The target is the bacterial endoribonuclease YbeY.

Target sequence: MKLILEINNKTPQKVVKKTFLSVFGRTLDLVSMDCLKDKTIELSVALVGEEEMHSLNLQYRKKDKATDVLSFSEYETTALLCKQASTSDSEIFLGEIILCPNYIANNAHEDGEAFEYALNYIISHGILHLLGFPHGKKMFSLQRKVADMLK

Starting minibinder sequence: SRERAERAAAKLLRKVLNPLYRHGFISIGQVLELQAQHKELLKTRPPAEAVRQLIEEAFAEARFPSGEAREEMRRSAEERYRAFLEEQQ

The predicted pose of the binder on its target:
């Protein structure tokens, strides 16, 4: 399995691509989806400020506020993703993750968490959404395991 | 096949849009909207026509700092489009 990550950071917050790749790889390993075996898995990450996140959240989620993460999945369910992976194509594009690092940092500060831990937790959350996981105990357990493994 | 050509066209659009976004010539919101419009257009149009239309829309929407920047991005996009067409042969 090969991982391709595109990162575009339009914020003053410095981020390390290696951290994103580690979360990406660890999340995929933990989920262990057989249909993605021997595939090249690609996703795109954009880091934006609170104002741009606010606009996106209003436009695409009808919520008049910023948030920590938005995910735009190429496949709505794990079943659809695996159906696509069953083709002859070797490359799978999962979709786009939009992160607001300032929003994440403020929440981490209020919760008494390190920024890097909170960031890894939120990145894994976005990836699990792109893989078609619904919100629930299983998804949150996986995010926590990934973030704990990388601390 | 038609599905393979559609995926190749979607990939081409991403490869054209990403440099435009990376340099700040379009926003992430514009990227998302152009990709959504492309998916709709693919339902009714040949992949080469659909992706060509969205590439033109991207350049119409982009704000370039200079004609030289626009020309460089255009040249890169045209090279990718030509390679895509050859792959469909």
């Amino acid at each position: 399995m090969k991982l391709i990550l595109e990162i575009n950071n339009k914020t003053p917050q410095k981020v390390v691509k290696k951290t994103f790749l580690s979360v990406f790889g660890r999340t995929l390993d933990l989920v262990s989806m057989d249909c993605l075996k021997d595939k090249t898995i690609e996703l795109s990450v954009a880091l934006v400020g609170e104002e741009e996140m606010h606009s996106l959240n209003l436009q695409y989620r009808k919520k008049d506020k910023a948030t920590d993460v938005l995910s735009f999945s190429e496949y709505e369910t794990t079943a659809l993703l695996c159906k696509q992976a069953s083709t002859s194509d070797s490359e799978i594009f999962l979709g786009e993750i939009i992160l607001c690092p300032n929003y994440i940092a403020n929440n981490a500060h209020e919760d008494g968490e390190a920024f890097e831990y909170a960031l890894n937790y939120i990145i894994s959350h976005g990836i699990l959404h792109l893989l078609g996981f619904p919100h629930g105990k299983k998804m949150f357990s996986l995010q926590r395991k990934v973030a704990d493994m990388l601390k | 096949s038609r599905e393979r050509a559609e995926r190749a066209a979607a990939k081409l659009l991403r490869k054209v849009l990403n440099p435009l976004y990376r340099h700040g010539f379009i926003s992430i919101g514009q990227v998302l909207e152009l990709q959504a419009q492309h998916k709709e257009l693919l339902k009714t149009r040949p992949p080469a026509e659909a992706v060509r239309q969205l590439i033109e829309e991207a350049f119409a929407e982009a704000r370039f700092p200079s004609g030289e920047a626009r020309e460089e991005m255009r040249r890169s996009a045209e090279e990718r489009y030509r390679a895509f067409l050859e792959e469909q042969q």

Every structure and binding outcome described here comes from computation, and none has been measured.

With the R22Q edit, does the binder become less sticky toward the target than the starting design, our first reference?

Prediction: No, it is about equally sticky. On binder helix 1, R22 forms a salt bridge with target E6 and a backbone hydrogen bond with target K10. Neutral glutamine keeps only the hydrogen bond, and binder K15 also loses its salt bridge to target E42. These charge pairs appear dispensable. The reference is unchanged.

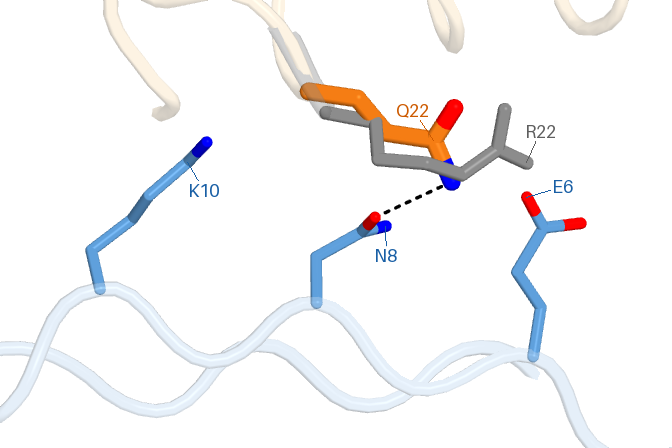
R22Q beside target E6, N8 and K10, with the old side chain in gray, the new one in orange and target residues in blue. Only one of the repeated predictions is pictured each time, with dashes for its possible hydrogen bonds; the text follows the consensus of the predictions, so the two can differ.

Does Y21W improve binding, or is it a liability?

Prediction: It is a liability. Y21, on binder helix 1, rests against target N8, K10 and A46. Tryptophan keeps that packing, but the backbone hydrogen bonds from binder positions 21 and 22 to K10 disappear, and neighboring polar contacts shift. The larger ring may crowd this spot. Y21 stays.

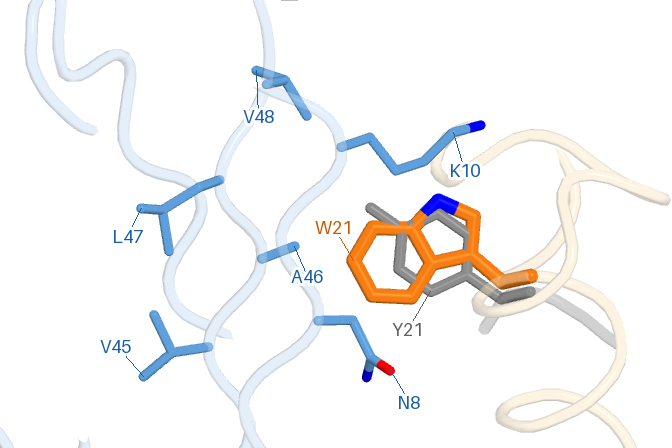
Y21W with target N8, K10, A46 and V48.

Should R14P be considered a gain-of-binding variant?

Prediction: No, it loses a great deal of binding. In the reference, binder R14 lies against target F93. With proline, the binder cannot be placed on the target with confidence. Proline lacks the amide hydrogen needed for helical hydrogen bonding, so it probably distorts helix 1, which carries much of the interface. R14 stays.

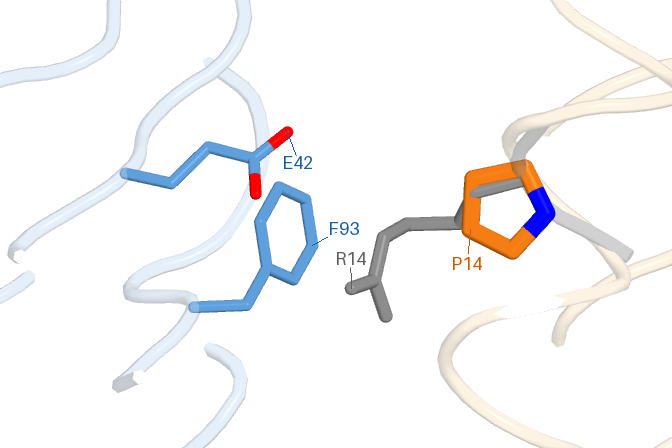
R14P laid onto the reference's pose, near target E42 and F93.

What does I28F do to binding?

Prediction: It weakens binding. I28, on binder helix 2, nestles among target A46, E52, E96 and I98. Phenylalanine reaches target L56 and trades packing against E52 for a backbone hydrogen bond. Contacts also rearrange along helix 1, where binder Y21 loses its hydrogen bond to target K10. A rigid ring may be too bulky here, nudging the whole binder. The edit is dropped.

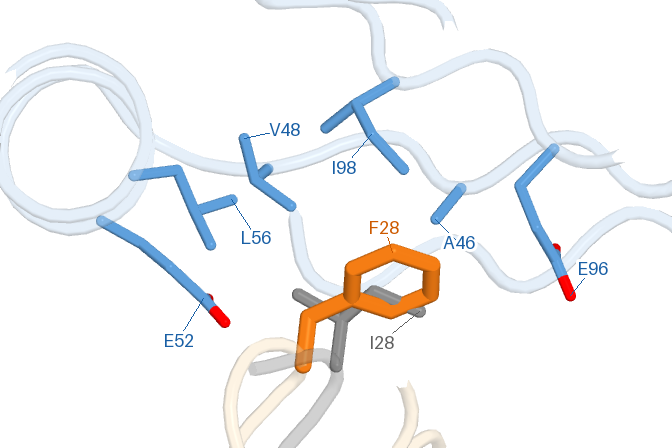
I28F among target A46, E52, L56, E96 and I98.

Does R7N make the binder less sticky toward the target?

Prediction: No, it stays about as sticky. R7, on binder helix 1, contacts target Q84 and pairs with target D89. The short, neutral asparagine only grazes target Y75, Q84 and E91, while binder K39 gains a hydrogen bond to the backbone of target E74. Either that compensates or the arginine contributes little. The reference stands.

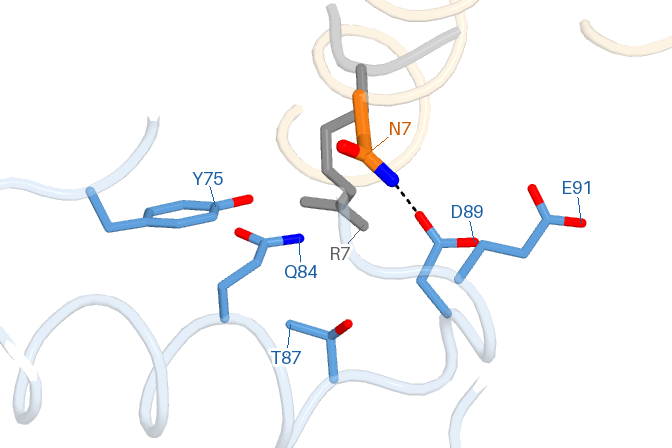
R7N near target Y75, Q84, D89 and E91.

Is R4Y an improvement to binding, or a liability?

Prediction: It is a liability. Near the start of binder helix 1, R4 hydrogen-bonds to target S88 and forms a salt bridge with D89 in a target loop. Tyrosine finds no lasting partner. Farther along, binder N18 loses its hydrogen bonds to target E6 and N8, so the cost may not be purely local. R4 stays.

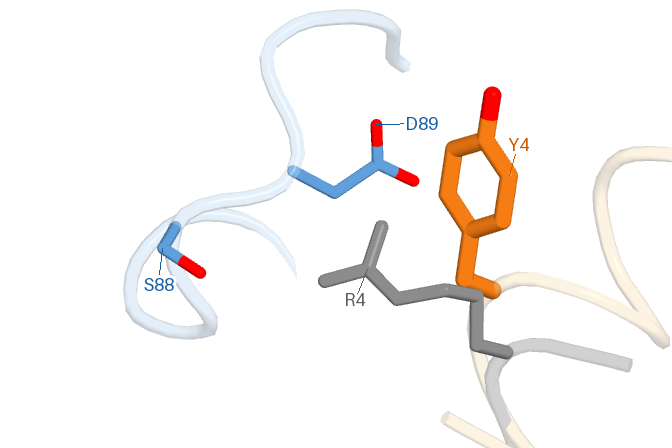
R4Y beside target S88 and D89.

Does Y21L count as a gain-of-binding variant?

Prediction: No, it is roughly neutral. Leucine at binder position 21 still touches target N8, but gives up the packing against K10 and A46 and the backbone hydrogen bond to K10. Since that bond can go without clear cost, bulk is a likelier explanation for the tryptophan result. The reference keeps Y21.

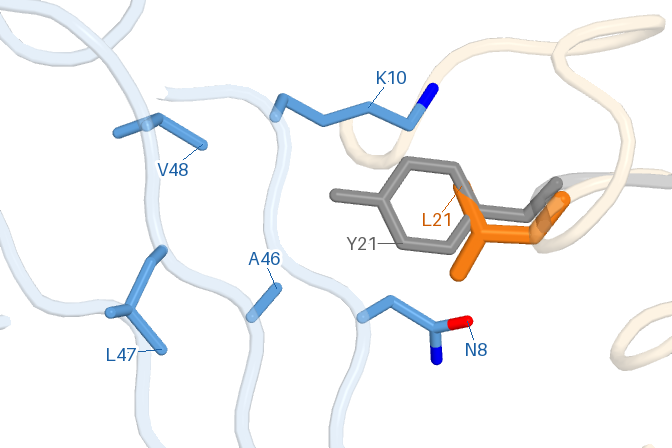
Y21L with target N8, K10 and A46.

What effect does Y21F have on binding?

Prediction: Nothing notable; binding holds steady. Phenylalanine preserves the binder's packing against target N8, K10 and A46, along with the backbone hydrogen bond. Only the tyrosine hydroxyl is missing, and it appears to add little. The edit is not carried forward.

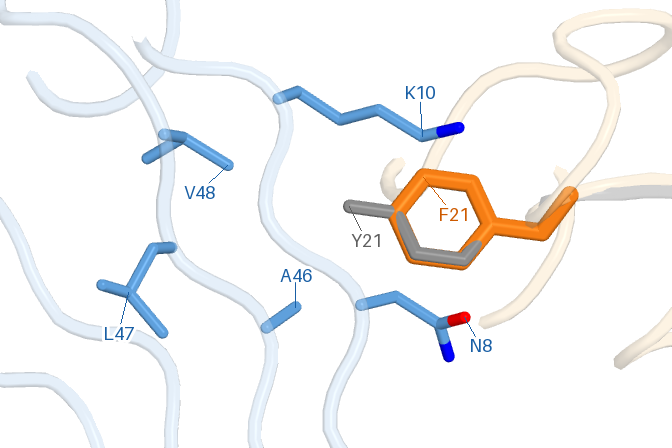
Y21F against target N8, K10 and A46.

With Q35R, does the binder become less sticky toward the target?

Prediction: No, it becomes stickier. Q35, on binder helix 2, has no consistent contact with the target. Arginine forms salt bridges with target E74, in a loop, and E96, in a strand, and also lies against target F93. Its length and positive charge seem well matched to acidic groups that glutamine leaves unused. The Q35R design becomes the reference.

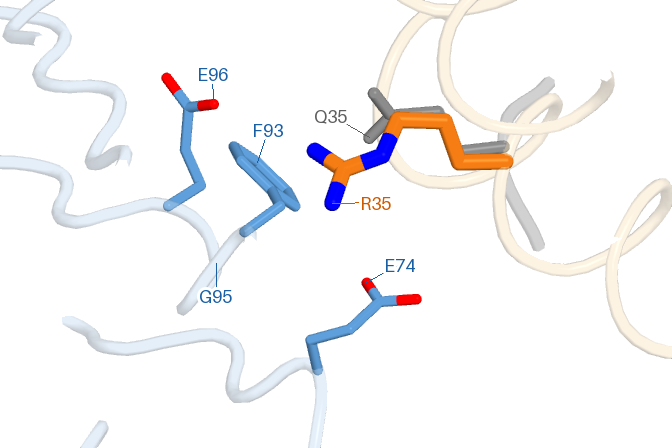
Q35R with target E74, F93 and E96.

With R35 in place, does Y21W improve binding, or is it a liability?

Prediction: It is a severe liability. Binder W21 keeps tyrosine's packing partners, adds target V48 and hydrogen-bonds to target E52, but loses the backbone bond to K10. Nearby, binder N18 loses its hydrogen bond to target N8, and binder R22 its salt bridge to target E6. The ring's extra reach seems to come at the expense of the surrounding fit. Y21 stays.

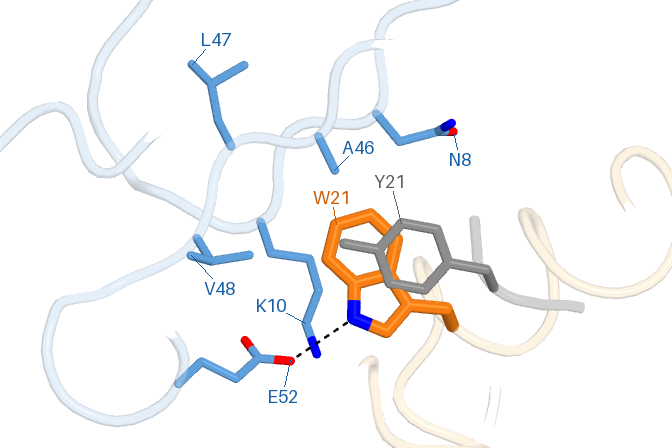
Y21W with target N8, K10, A46, V48 and E52.

Should R7K be regarded as a gain-of-binding variant?

Prediction: No, it is essentially neutral. In the current reference, binder R7 rests on target D89 and forms a salt bridge with it. Lysine, also long and positively charged, does the same. The reference is unchanged.

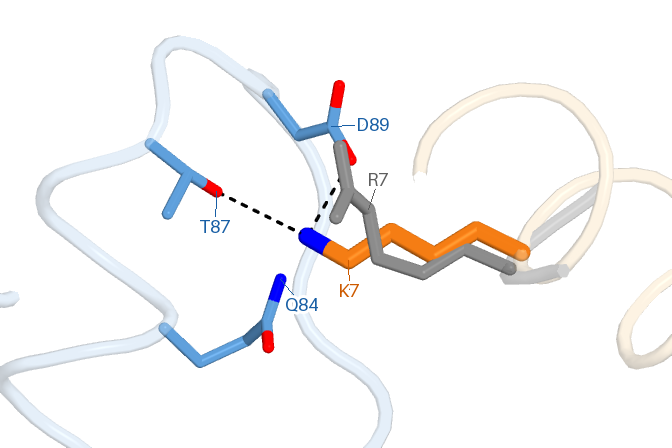
R7K near target Q84, T87 and D89.

What does R4Q do to binding?

Prediction: Very little; binding holds steady. In this reference, binder R4 only brushes target D89, and glutamine likewise just skims target S88. A positive charge therefore seems optional here. Tyrosine's earlier penalty could reflect its ring or the different reference, and the contacts do not settle which. R4 stays.

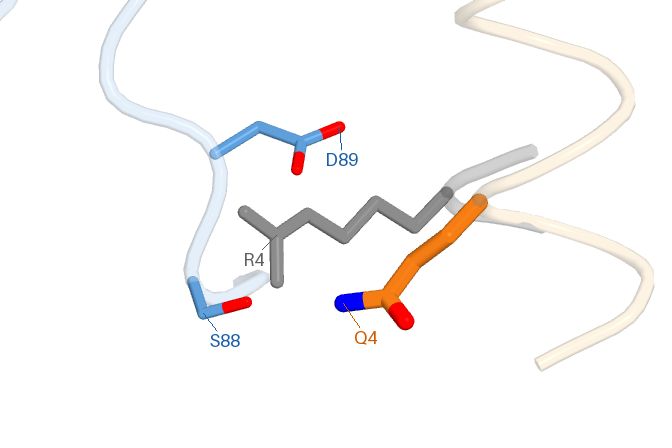
R4Q beside target S88 and D89.

Does R35N leave the binder less sticky toward the target?

Prediction: Yes, less sticky. Asparagine at binder position 35 gives up the salt bridges to target E74 and E96 and the packing against F93, keeping only a faint touch on E96. Like the original glutamine, it is neutral and shorter than arginine, which supports the idea that charge and reach matter here. R35 stays.

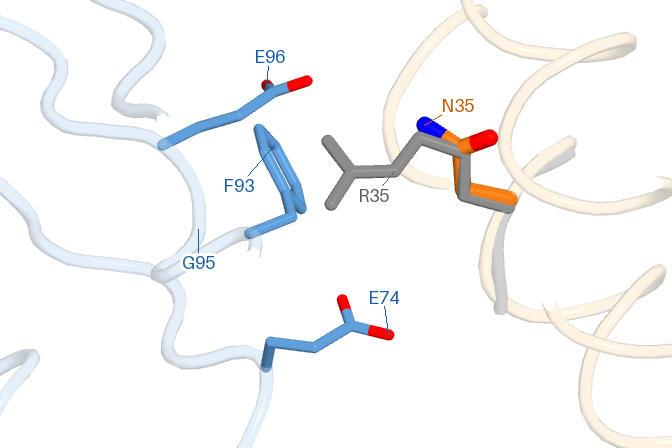
R35N with target E74, F93 and E96.

Does I28L help binding, or is it a liability?

Prediction: Neither; it is about neutral. Binder I28 now contacts target A46, E52, L56 and I98, of which leucine keeps L56 and I98. An aliphatic side chain of the same size seems sufficient for this largely hydrophobic patch, where the bigger phenylalanine fares worse. The reference keeps I28.

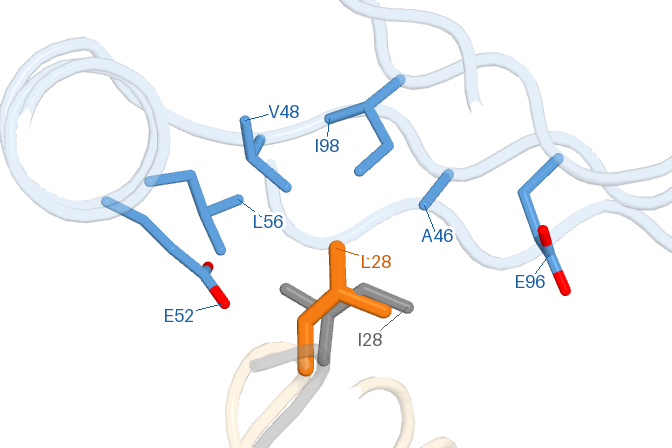
I28L among target A46, E52, L56 and I98.

Should R7Y be considered a gain-of-binding variant?

Prediction: Yes, it gains binding. Binder position 7 gives up its salt bridge and packing with target D89. Tyrosine instead settles against target Q84, E91 and I92 and hydrogen-bonds to the backbone of F93. A broad ring with a polar tip apparently gets more from this helix and strand surface than arginine or lysine gets from the loop, or asparagine from its light touch. The R7Y design becomes the reference.

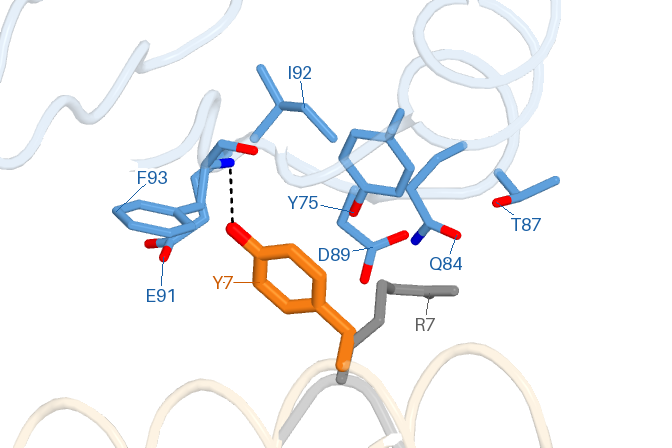
R7Y with target Q84, D89, E91, I92 and F93.

How does H23Q affect binding?

Prediction: Not notably; binding holds steady. Histidine and glutamine at this position on binder helix 1 both make only glancing contact with target K10, so there is probably little to gain or lose. H23 stays.

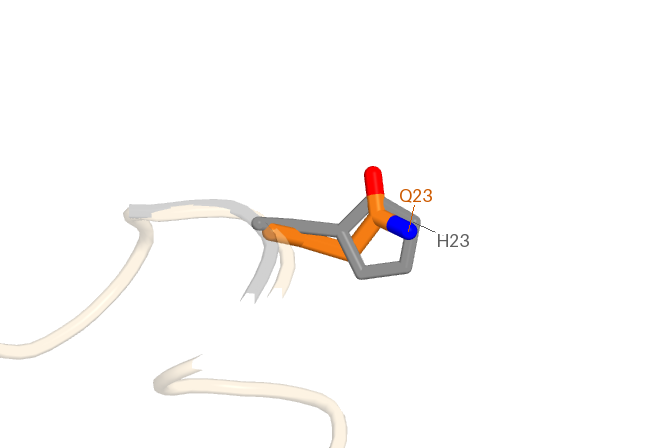
H23Q, with no target residue close enough to be drawn.

The best design overall carries Q35R and R7Y. Its interface is modelled with confidence, and it is predicted to bind far better than the starting design.

Final sequence: SRERAEYAAAKLLRKVLNPLYRHGFISIGQVLELRAQHKELLKTRPPAEAVRQLIEEAFAEARFPSGEAREEMRRSAEERYRAFLEEQQ

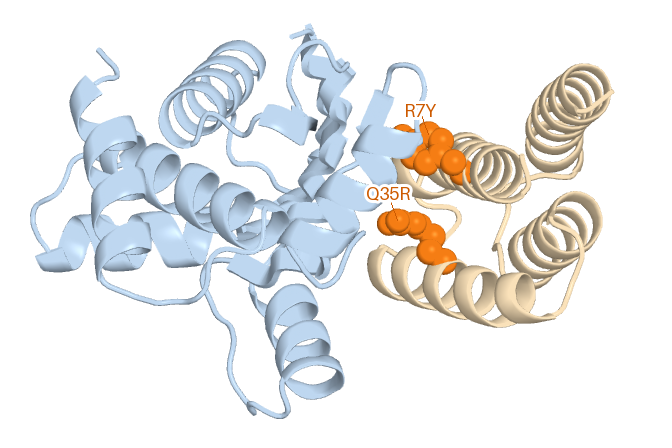
The whole final complex, with the target in pale blue, the binder in pale orange and the side chains of Y7 and R35 as orange spheres.

For this target, the predictions favor a long, positively charged side chain at binder position 35, where arginine reaches target E74 and E96 and rests on F93. At binder position 7 they favor tyrosine, which covers target Q84, E91 and I92 and bonds to the F93 backbone. Binder position 21, by target N8 and K10, accepts tyrosine, phenylalanine or leucine, and position 28, by target I98, accepts isoleucine or leucine.

Other modelled contacts are untested by conservative edits. Binder K11 pairs with target E91, R14 and K15 with E42, and K39 with E74, while binder N18 hydrogen-bonds to target E6 and N8, and binder L32 lies against target Y60 and F72. Binder positions 4, 22 and 23 tolerate glutamine, so not every salt bridge appears essential.

The predictions argue most strongly against proline at binder position 14 and tryptophan at 21. They also disfavor phenylalanine at 28, tyrosine at 4, and a shorter, neutral amide at 35.